# Side-chain substitutions in a minibinder against a DUF1819 family protein

A phenylalanine, its ring set among the charged and aliphatic side chains of a helix, is the most distinctive residue of the site examined here. The target is a DUF1819 family protein from Bacteroidota, and the binder is a helical minibinder of 69 residues.

Target sequence: MLPEMSELARAGLEQGMAGIDKSSVVKGQRSKTISTQFREIKLRIDTLTGDQLEILANGDMVSQRQIALLSVCKAYAFIRDFVVEAVREKAIVFDYQLTEGEYVSFFRRKSQAHPELENLTENTAKKVRQVTFKFLEQTGLIDNVKSRKIIPQLVDEKVARAVVGDDPEWLKIYLMPDMELVNRAS

Starting binder sequence: HLSREELVAKAALAAAKAGGMDPEKLEKLEEMFVEIFKAESEEEDVELFEKYKEKHPKLFEEFEELVLN

A model of the two together, with the target as the first chain:
Amino acid sequence: MLPEMSELARAGLEQGMAGIDKSSVVKGQRSKTISTQFREIKLRIDTLTGDQLEILANGDMVSQRQIALLSVCKAYAFIRDFVVEAVREKAIVFDYQLTEGEYVSFFRRKSQAHPELENLTENTAKKVRQVTFKFLEQTGLIDNVKSRKIIPQLVDEKVARAVVGDDPEWLKIYLMPDMELVNRAS
Amino acid sequence: HLSREELVAKAALAAAKAGGMDPEKLEKLEEMFVEIFKAESEEEDVELFEKYKEKHPKLFEEFEELVLN
């Protein structure tokens, strides 16, 4: 929901610390040890439409993973933008090797538009990077955090319909080229 | 017809289900999660979660391990 603010990005990307309510990053920073995993799950689920939630709850494993990817991209604008602006841009020209340099270039570009990213401590910035790549691995956009091979995505048809019914622009998180996206949105 | 809370509970357990958690354990967690998601305030949902985690510590530990992967 809230993009790229340093405190919100930090709390949201730490996974087990994502008990952030929208009103205060300070509450998240106080390390709500009670249920950080539960609140992270709730944050992501709250972004989903009823059709999307139905797939996440009852779909097959492939479609569930694709909706889980959507939920994280909806909840964390920084991750969404990295997927769409860096990972997808490489995939659509058939370059499946994601490098550290692409992350560094992306981070620098986002920092120009969001100066709060420049104010992250070195340790926090490193953590944001680690969680970003871990997320790509966990959702299957890359094979693993070491080799970082981009995995072509074949979107489940039920997922595609549930996304088009919401906002077809979200299909970009599956590395979908503009031509295919336009065809599905029609 | 499942309520939104029932769908949310099932969705929250999807990772644990994919990780191979025993169906009987998933059913027990689902019942507790439905109650938690019905809570009317943030304070109430946190309180219920802590209550159930204290009551079933190994079950919640297994859930947390599967979700983190």

All structures and effects described here are computed rather than measured, coming from predicted complexes assessed where the two chains meet. Each variant is made from, and compared with, the best design so far, termed the template. Substitutions always refer to the binder.

## 1. R4N, A11R and F49D

Combining R4N and A11R in helix 1 with F49D in helix 3 lowers predicted affinity. The substitutions move a positive charge along helix 1 and exchange an aromatic ring for a carboxylate. Neither this variant nor the starting design is placed reliably on the target, so contacts cannot explain the decline, and the starting design remains the template.

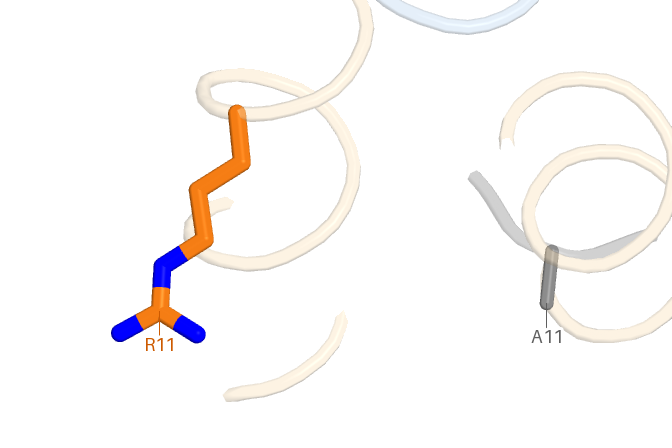
A11R, with the old binder superposed on the new pose, the old side chain in gray and the new in orange; target residues, blue in other close-ups, are too distant to be drawn. These views use one predicted model apiece and draw its polar contacts as dashes; the text follows the consensus of the predictions, so the two can differ.

## 2. V8I

V8I, in helix 1, leaves predicted affinity essentially unchanged. Isoleucine adds a carbon while preserving the branched, nonpolar character of valine. The binding mode stays uncertain, and the substitution is not retained.

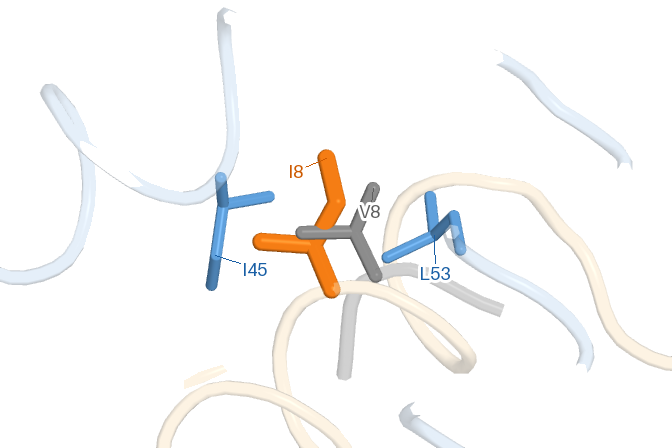
V8I, shown with target Ile45 and Leu53.

## 3. N69S

With N69S, predicted affinity is about that of the template. One small polar residue replaces another at the binder's C-terminus, and there is still no dependable model of the complex. Asparagine is kept.

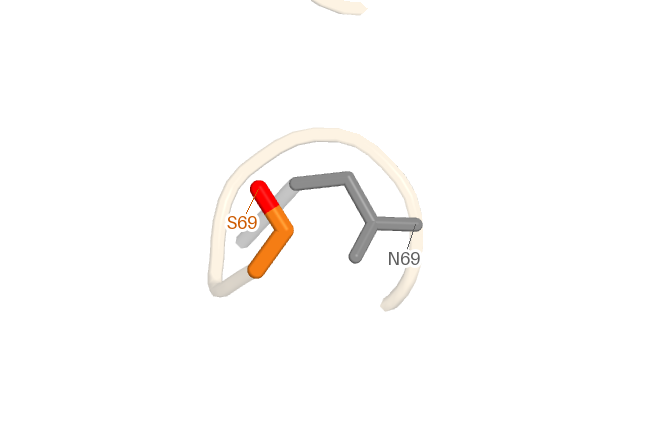
N69S, with the old binder superposed on the new pose and no target residue near enough to be drawn.

## 4. V67Y

The helix 4 substitution V67Y makes no appreciable difference to predicted affinity. Although tyrosine offers much more surface than valine, the binder's position on the target remains unresolved, and the template is unchanged.

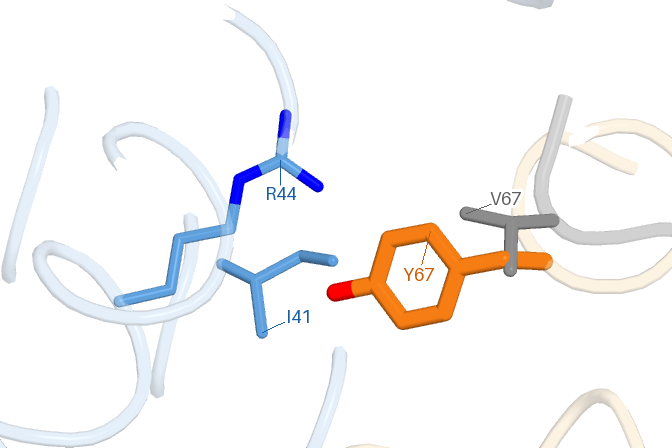
V67Y, shown with target Ile41 and Arg44.

## 5. V46L

V46L, in helix 3, is neutral for predicted affinity. Leucine generally suits a helix better than valine, but the exchange yields no well-defined interface and is not carried forward.

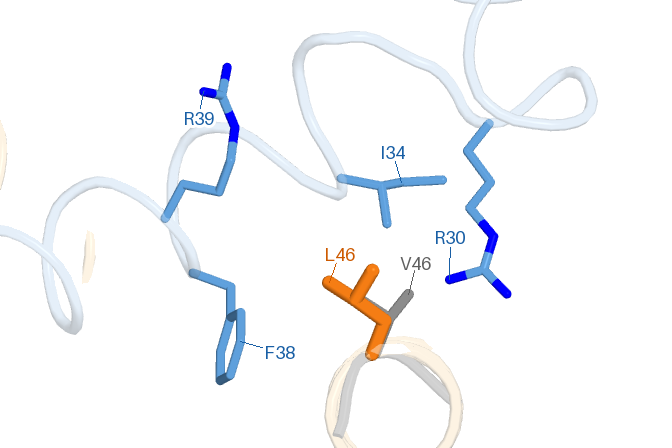
V46L, shown with target Arg30, Ile34, Phe38 and Arg39.

## 6. V8K, D45A and F49Y

When V8K in helix 1 accompanies D45A and F49Y in helix 3, predicted affinity is much higher. The binder now adopts a credible pose. Its Lys8 lies against target Ile45 and forms a salt bridge with target Asp46, an arrangement suited to a hydrocarbon chain ending in a positive charge. Binder Ala45 meets the target's distinctive phenylalanine, Phe38, while binder Tyr49 rests against both that ring and target Gln37.

Alanine is plausibly a better neighbour for an aromatic ring than aspartate, whose charge is costly to shield from water. Because the substitutions arrive together, however, this comparison cannot apportion the gain. All three enter the new template.

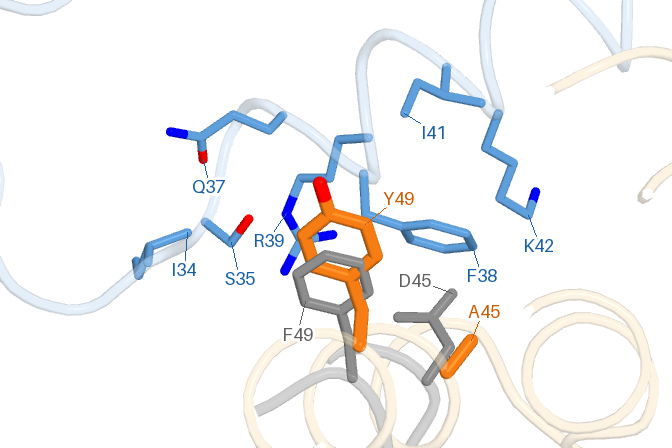
F49Y and D45A, shown with target residues including Gln37, Phe38, Arg39 and Lys42.

## 7. E43D

Predicted affinity is lower with E43D, in helix 3. Binder Glu43 has no persistent partner on the target, whereas the shorter aspartate forms a salt bridge with target Arg39. Elsewhere, binder Phe37 shifts from target Phe38 to Ile45, and binder Ala14 and Glu42 lose target Leu56 and Lys42, respectively.

Binder Ala45 does gain target Lys42, and binder Arg4 a hydrogen bond to the backbone of target Leu48, so the contacts give no clear cause. A new salt bridge evidently does not guarantee a better prediction, and glutamate is retained.

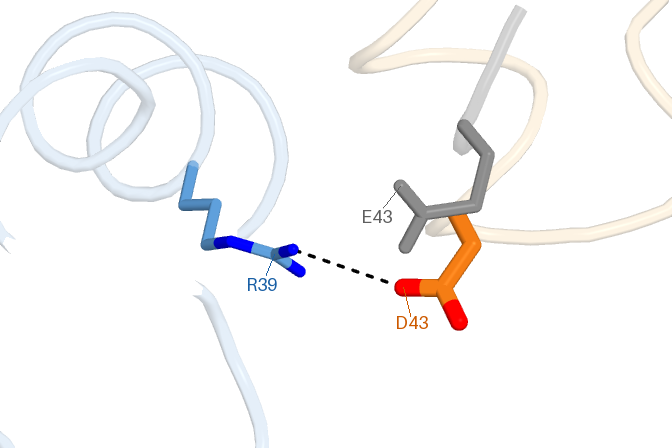
E43D, shown with target Arg39.

## 8. K8Y, I36N and Y49W

The variant carrying K8Y, I36N and Y49W has much lower predicted affinity. In the template, Lys8 engages target Ile45 and Asp46, Ile36 in helix 2 touches target Phe38, and Tyr49 spans target Gln37 and Phe38. The variant no longer docks convincingly and is discarded. Removing the lysine's charge, placing a polar amide beside the target's ring and enlarging residue 49 could each contribute.

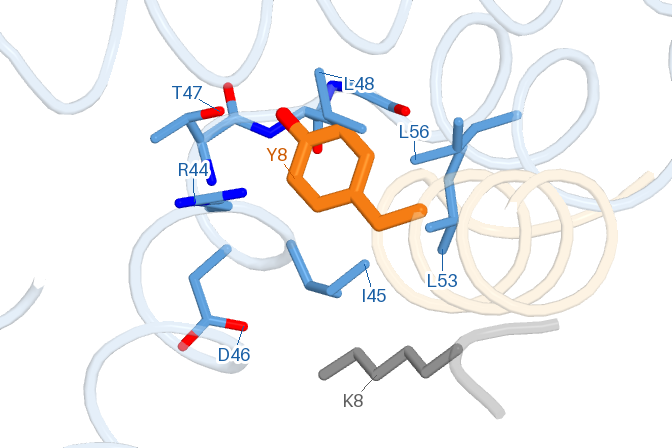
K8Y, with the variant superposed on the earlier design's pose, shown with target residues including Ile45, Asp46 and Leu53.

## 9. K10L

K10L, in helix 1, reduces predicted affinity. Binder Lys10 lies against target Ala57, which leucine only grazes, perhaps because its branched chain has less reach. The contacts gained and lost elsewhere match those seen with E43D, so a small shift of the whole interface may also matter. The template keeps its lysine.

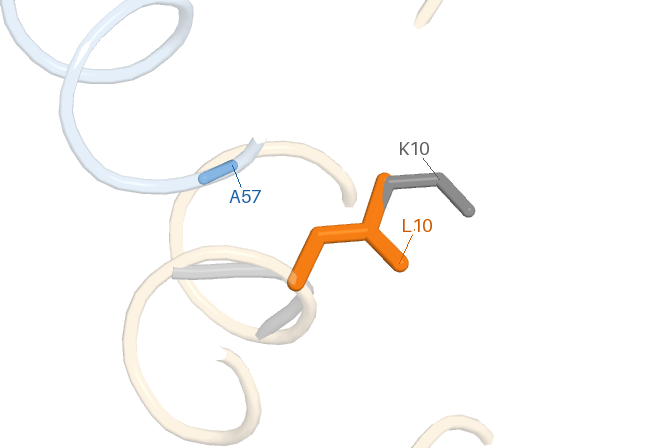
K10L and target Ala57, with the old binder superposed on the new pose.

## 10. Y49V

Y49V produces a large fall in predicted affinity. Valine at this helix 3 position still touches target Phe38, but contacts target Ile34 in place of Gln37. Binder Ala45 also loses target Phe38, and binder Glu42 and Leu68 lose target Lys42 and Glu40, although binder Phe37 picks up that lysine. A short, branched side chain probably cannot fill the space occupied by the tyrosine ring, and the variant is set aside.

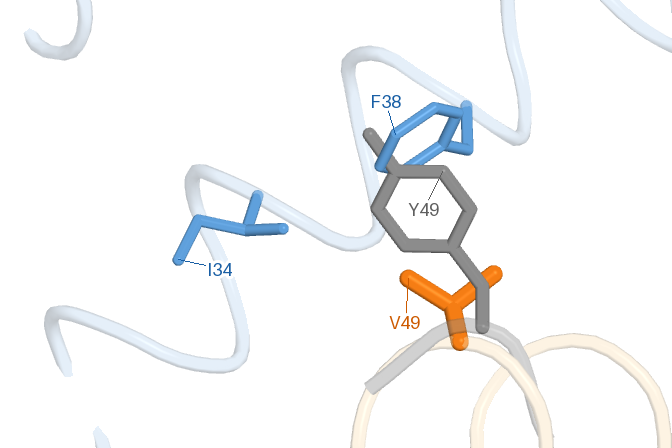
Y49V with target Ile34 and Phe38, the old binder being superposed on the new pose.

## 11. F63I

With F63I, in helix 4, predicted affinity falls below that of the template. Binder Phe63 reaches target Ile41, whereas isoleucine makes no lasting contact. Binder Phe33 and Phe37 also part from target Phe38, and new contacts, such as that of binder Val67 with target Ile41, apparently do not compensate. Hydrophobicity alone seems insufficient without the ring's reach, and phenylalanine stays.

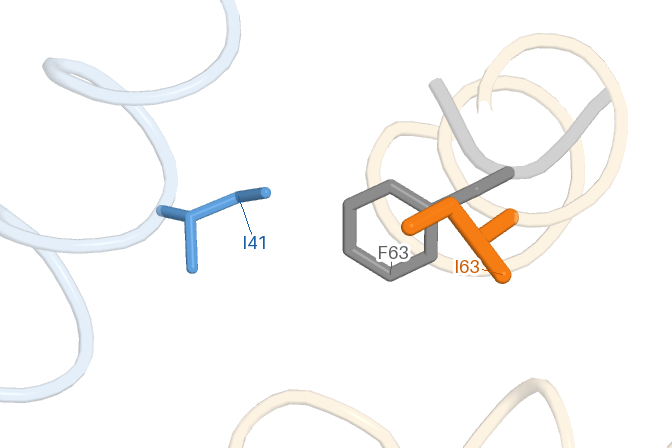
F63I, shown with target Ile41.

## 12. A11F

A11F lowers predicted affinity sharply. Binder Ala11 fits against target Leu56 and Ala57, but with phenylalanine there the complex cannot be modelled with confidence. The likely explanation is steric, since helix 1 seems to approach closely enough to admit a methyl group but not a ring. The decline in variant 1, which includes A11R, is compatible with this reading without testing it. Alanine is retained.

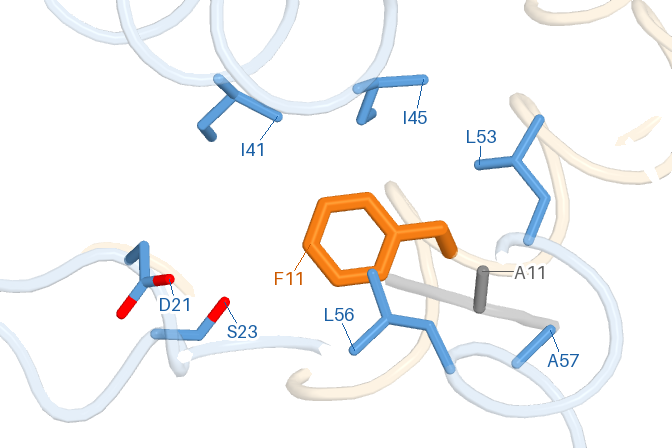
A11F, shown with target residues including Ile45, Leu53, Leu56 and Ala57.

## 13. Y49F

Y49F, which restores the starting residue, gives lower predicted affinity. Phenylalanine preserves the contact with target Phe38 but not that with target Gln37, and binder Leu68 separates from target Glu40.

This variant isolates the tyrosine hydroxyl and indicates that F49Y contributes to the gain in variant 6. No hydrogen bond is identified for it, so its benefit may lie in extra reach toward a polar neighbour. Since valine fares worse still, both ring and hydroxyl appear useful, and tyrosine remains in the template.

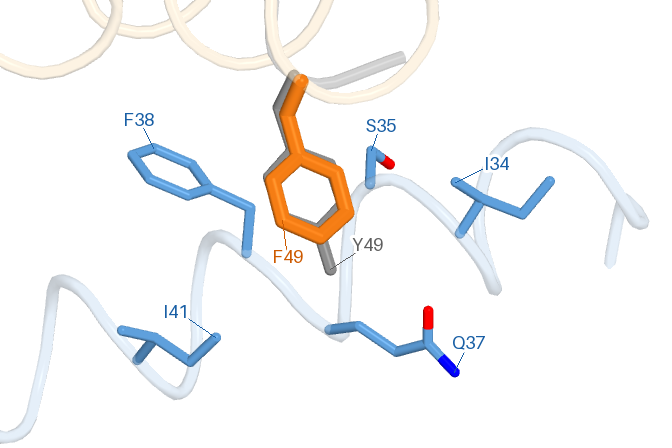
Y49F, shown with target Ile34, Ser35, Gln37, Phe38 and Ile41.

## 14. L7Y

Predicted affinity is far lower with L7Y, in helix 1. Binder Leu7 contacts target Leu53, and tyrosine keeps that contact while adding target Glu54. Binder Arg4 gains a hydrogen bond to the backbone of target Leu48, and binder Val67 and Leu68 reach target Ile41. These additions do not explain the loss. A bulky, partly polar ring may simply fit less well than leucine, which is kept.

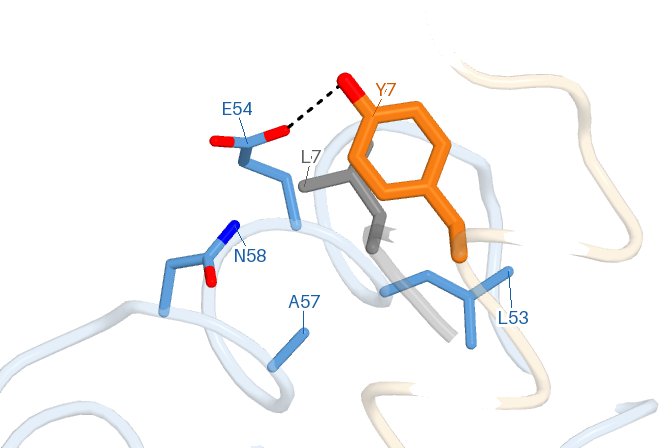
L7Y, shown with target Leu53, Glu54, Ala57 and Asn58.

## 15. L2S, L66S and N69H

Together, L2S, L66S and N69H have little effect on predicted affinity. In the binder's N-terminal loop, Ser2 gives up only the leucine's marginal contact with target Asn58. Neither leucine nor serine at position 66, in helix 4, engages the target consistently. The terminal His69 preserves a backbone hydrogen bond to target Gln138, a bond that needs no particular binder side chain. These peripheral positions appear tolerant, and the template stays as it is.

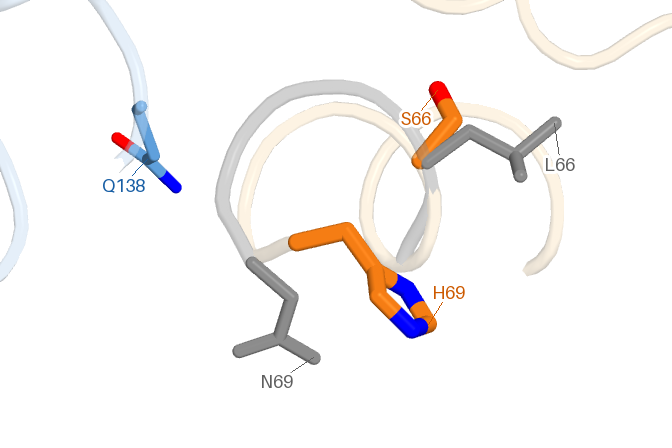
N69H and L66S with target Gln138, the old binder being superposed on the new pose.

## 16. A18L

A18L raises predicted affinity substantially. Binder Ala18, at the end of helix 1, has no stable contact with the target, whereas leucine reaches target Met61, Gln64 and Arg65. Methionine and the methylene groups of glutamine and arginine can all offer nonpolar surface, so the gain probably comes from covering a patch that alanine leaves open. This variant becomes the template.

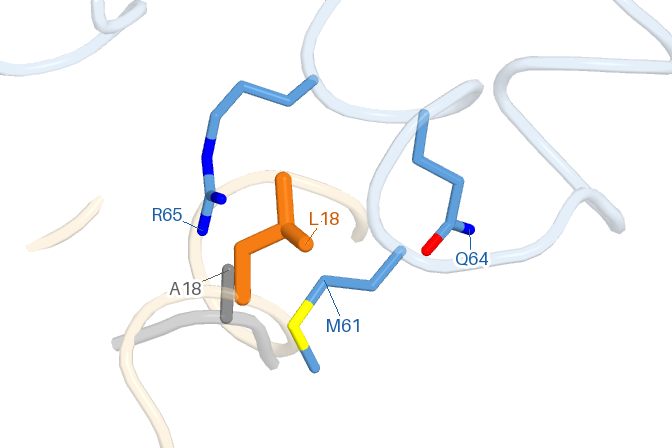
A18L, shown with target Met61, Gln64 and Arg65.

## 17. A15M

With A15M, in helix 1, predicted affinity is higher. Binder Ala15 makes no sustained contact, but the long, flexible methionine extends to target Ile45. Binder Ala11 loses target Ala57 and binder Phe33 loses target Phe38, yet the added hydrophobic packing seems to outweigh these losses. The substitution is retained.

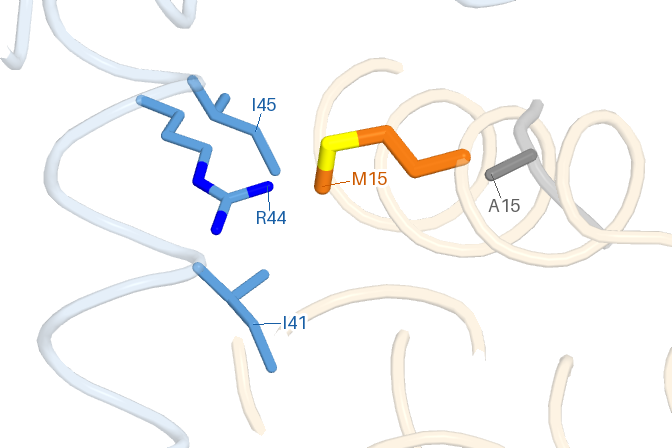
A15M, shown with target Ile41, Arg44 and Ile45.

## The resulting design and the preferences of the site

The best design overall is variant 17, which carries V8K, A15M, A18L, D45A and F49Y. Its interface is modelled with confidence, and its predicted affinity is much higher than that of the starting design.

Final binder sequence: HLSREELKAKAALAMAKLGGMDPEKLEKLEEMFVEIFKAESEEEAVELYEKYKEKHPKLFEEFEELVLN

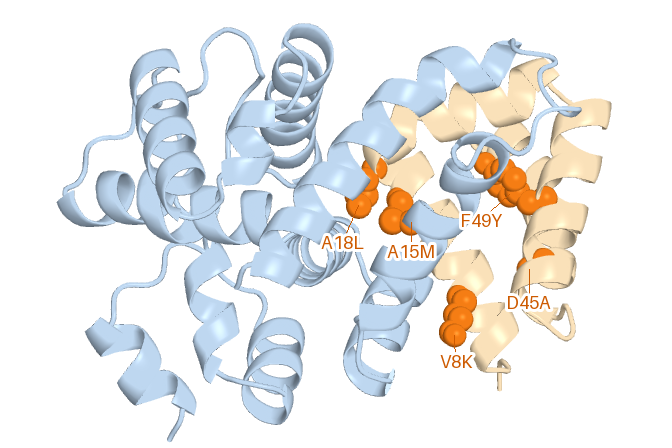
The whole final complex, with the target in pale blue, the binder in pale orange and the side chains that differ from the start as orange spheres.

Along binder helix 1, the predictions favor side chains sized to the available space. Leucine at position 7 suits target Leu53 and Ala57, and a small residue at position 11 suits the close approach to target Ile45 and Leu56. Longer nonpolar residues are preferred at positions 15 and 18, where methionine reaches target Ile45 and leucine covers the patch around target Met61. Lysine at position 10 lies along target Ala57. Lysine at position 8 combines nonpolar contact with a salt bridge to target Asp46, although its contribution is never isolated.

Around target Phe38, the predictions favor a largely nonpolar enclosure formed by binder Ile36, Phe37, Ala45 and Tyr49, with the tyrosine also reaching target Gln37 and binder Phe63 covering target Ile41. They disfavor aromatic bulk at binder positions 7 and 11, smaller replacements for the aromatic residues at 49 and 63, leucine at 10 and aspartate at 43. Added size is rewarded chiefly where a small side chain falls short of nonpolar target surface, and is best avoided where helix 1 already fits closely.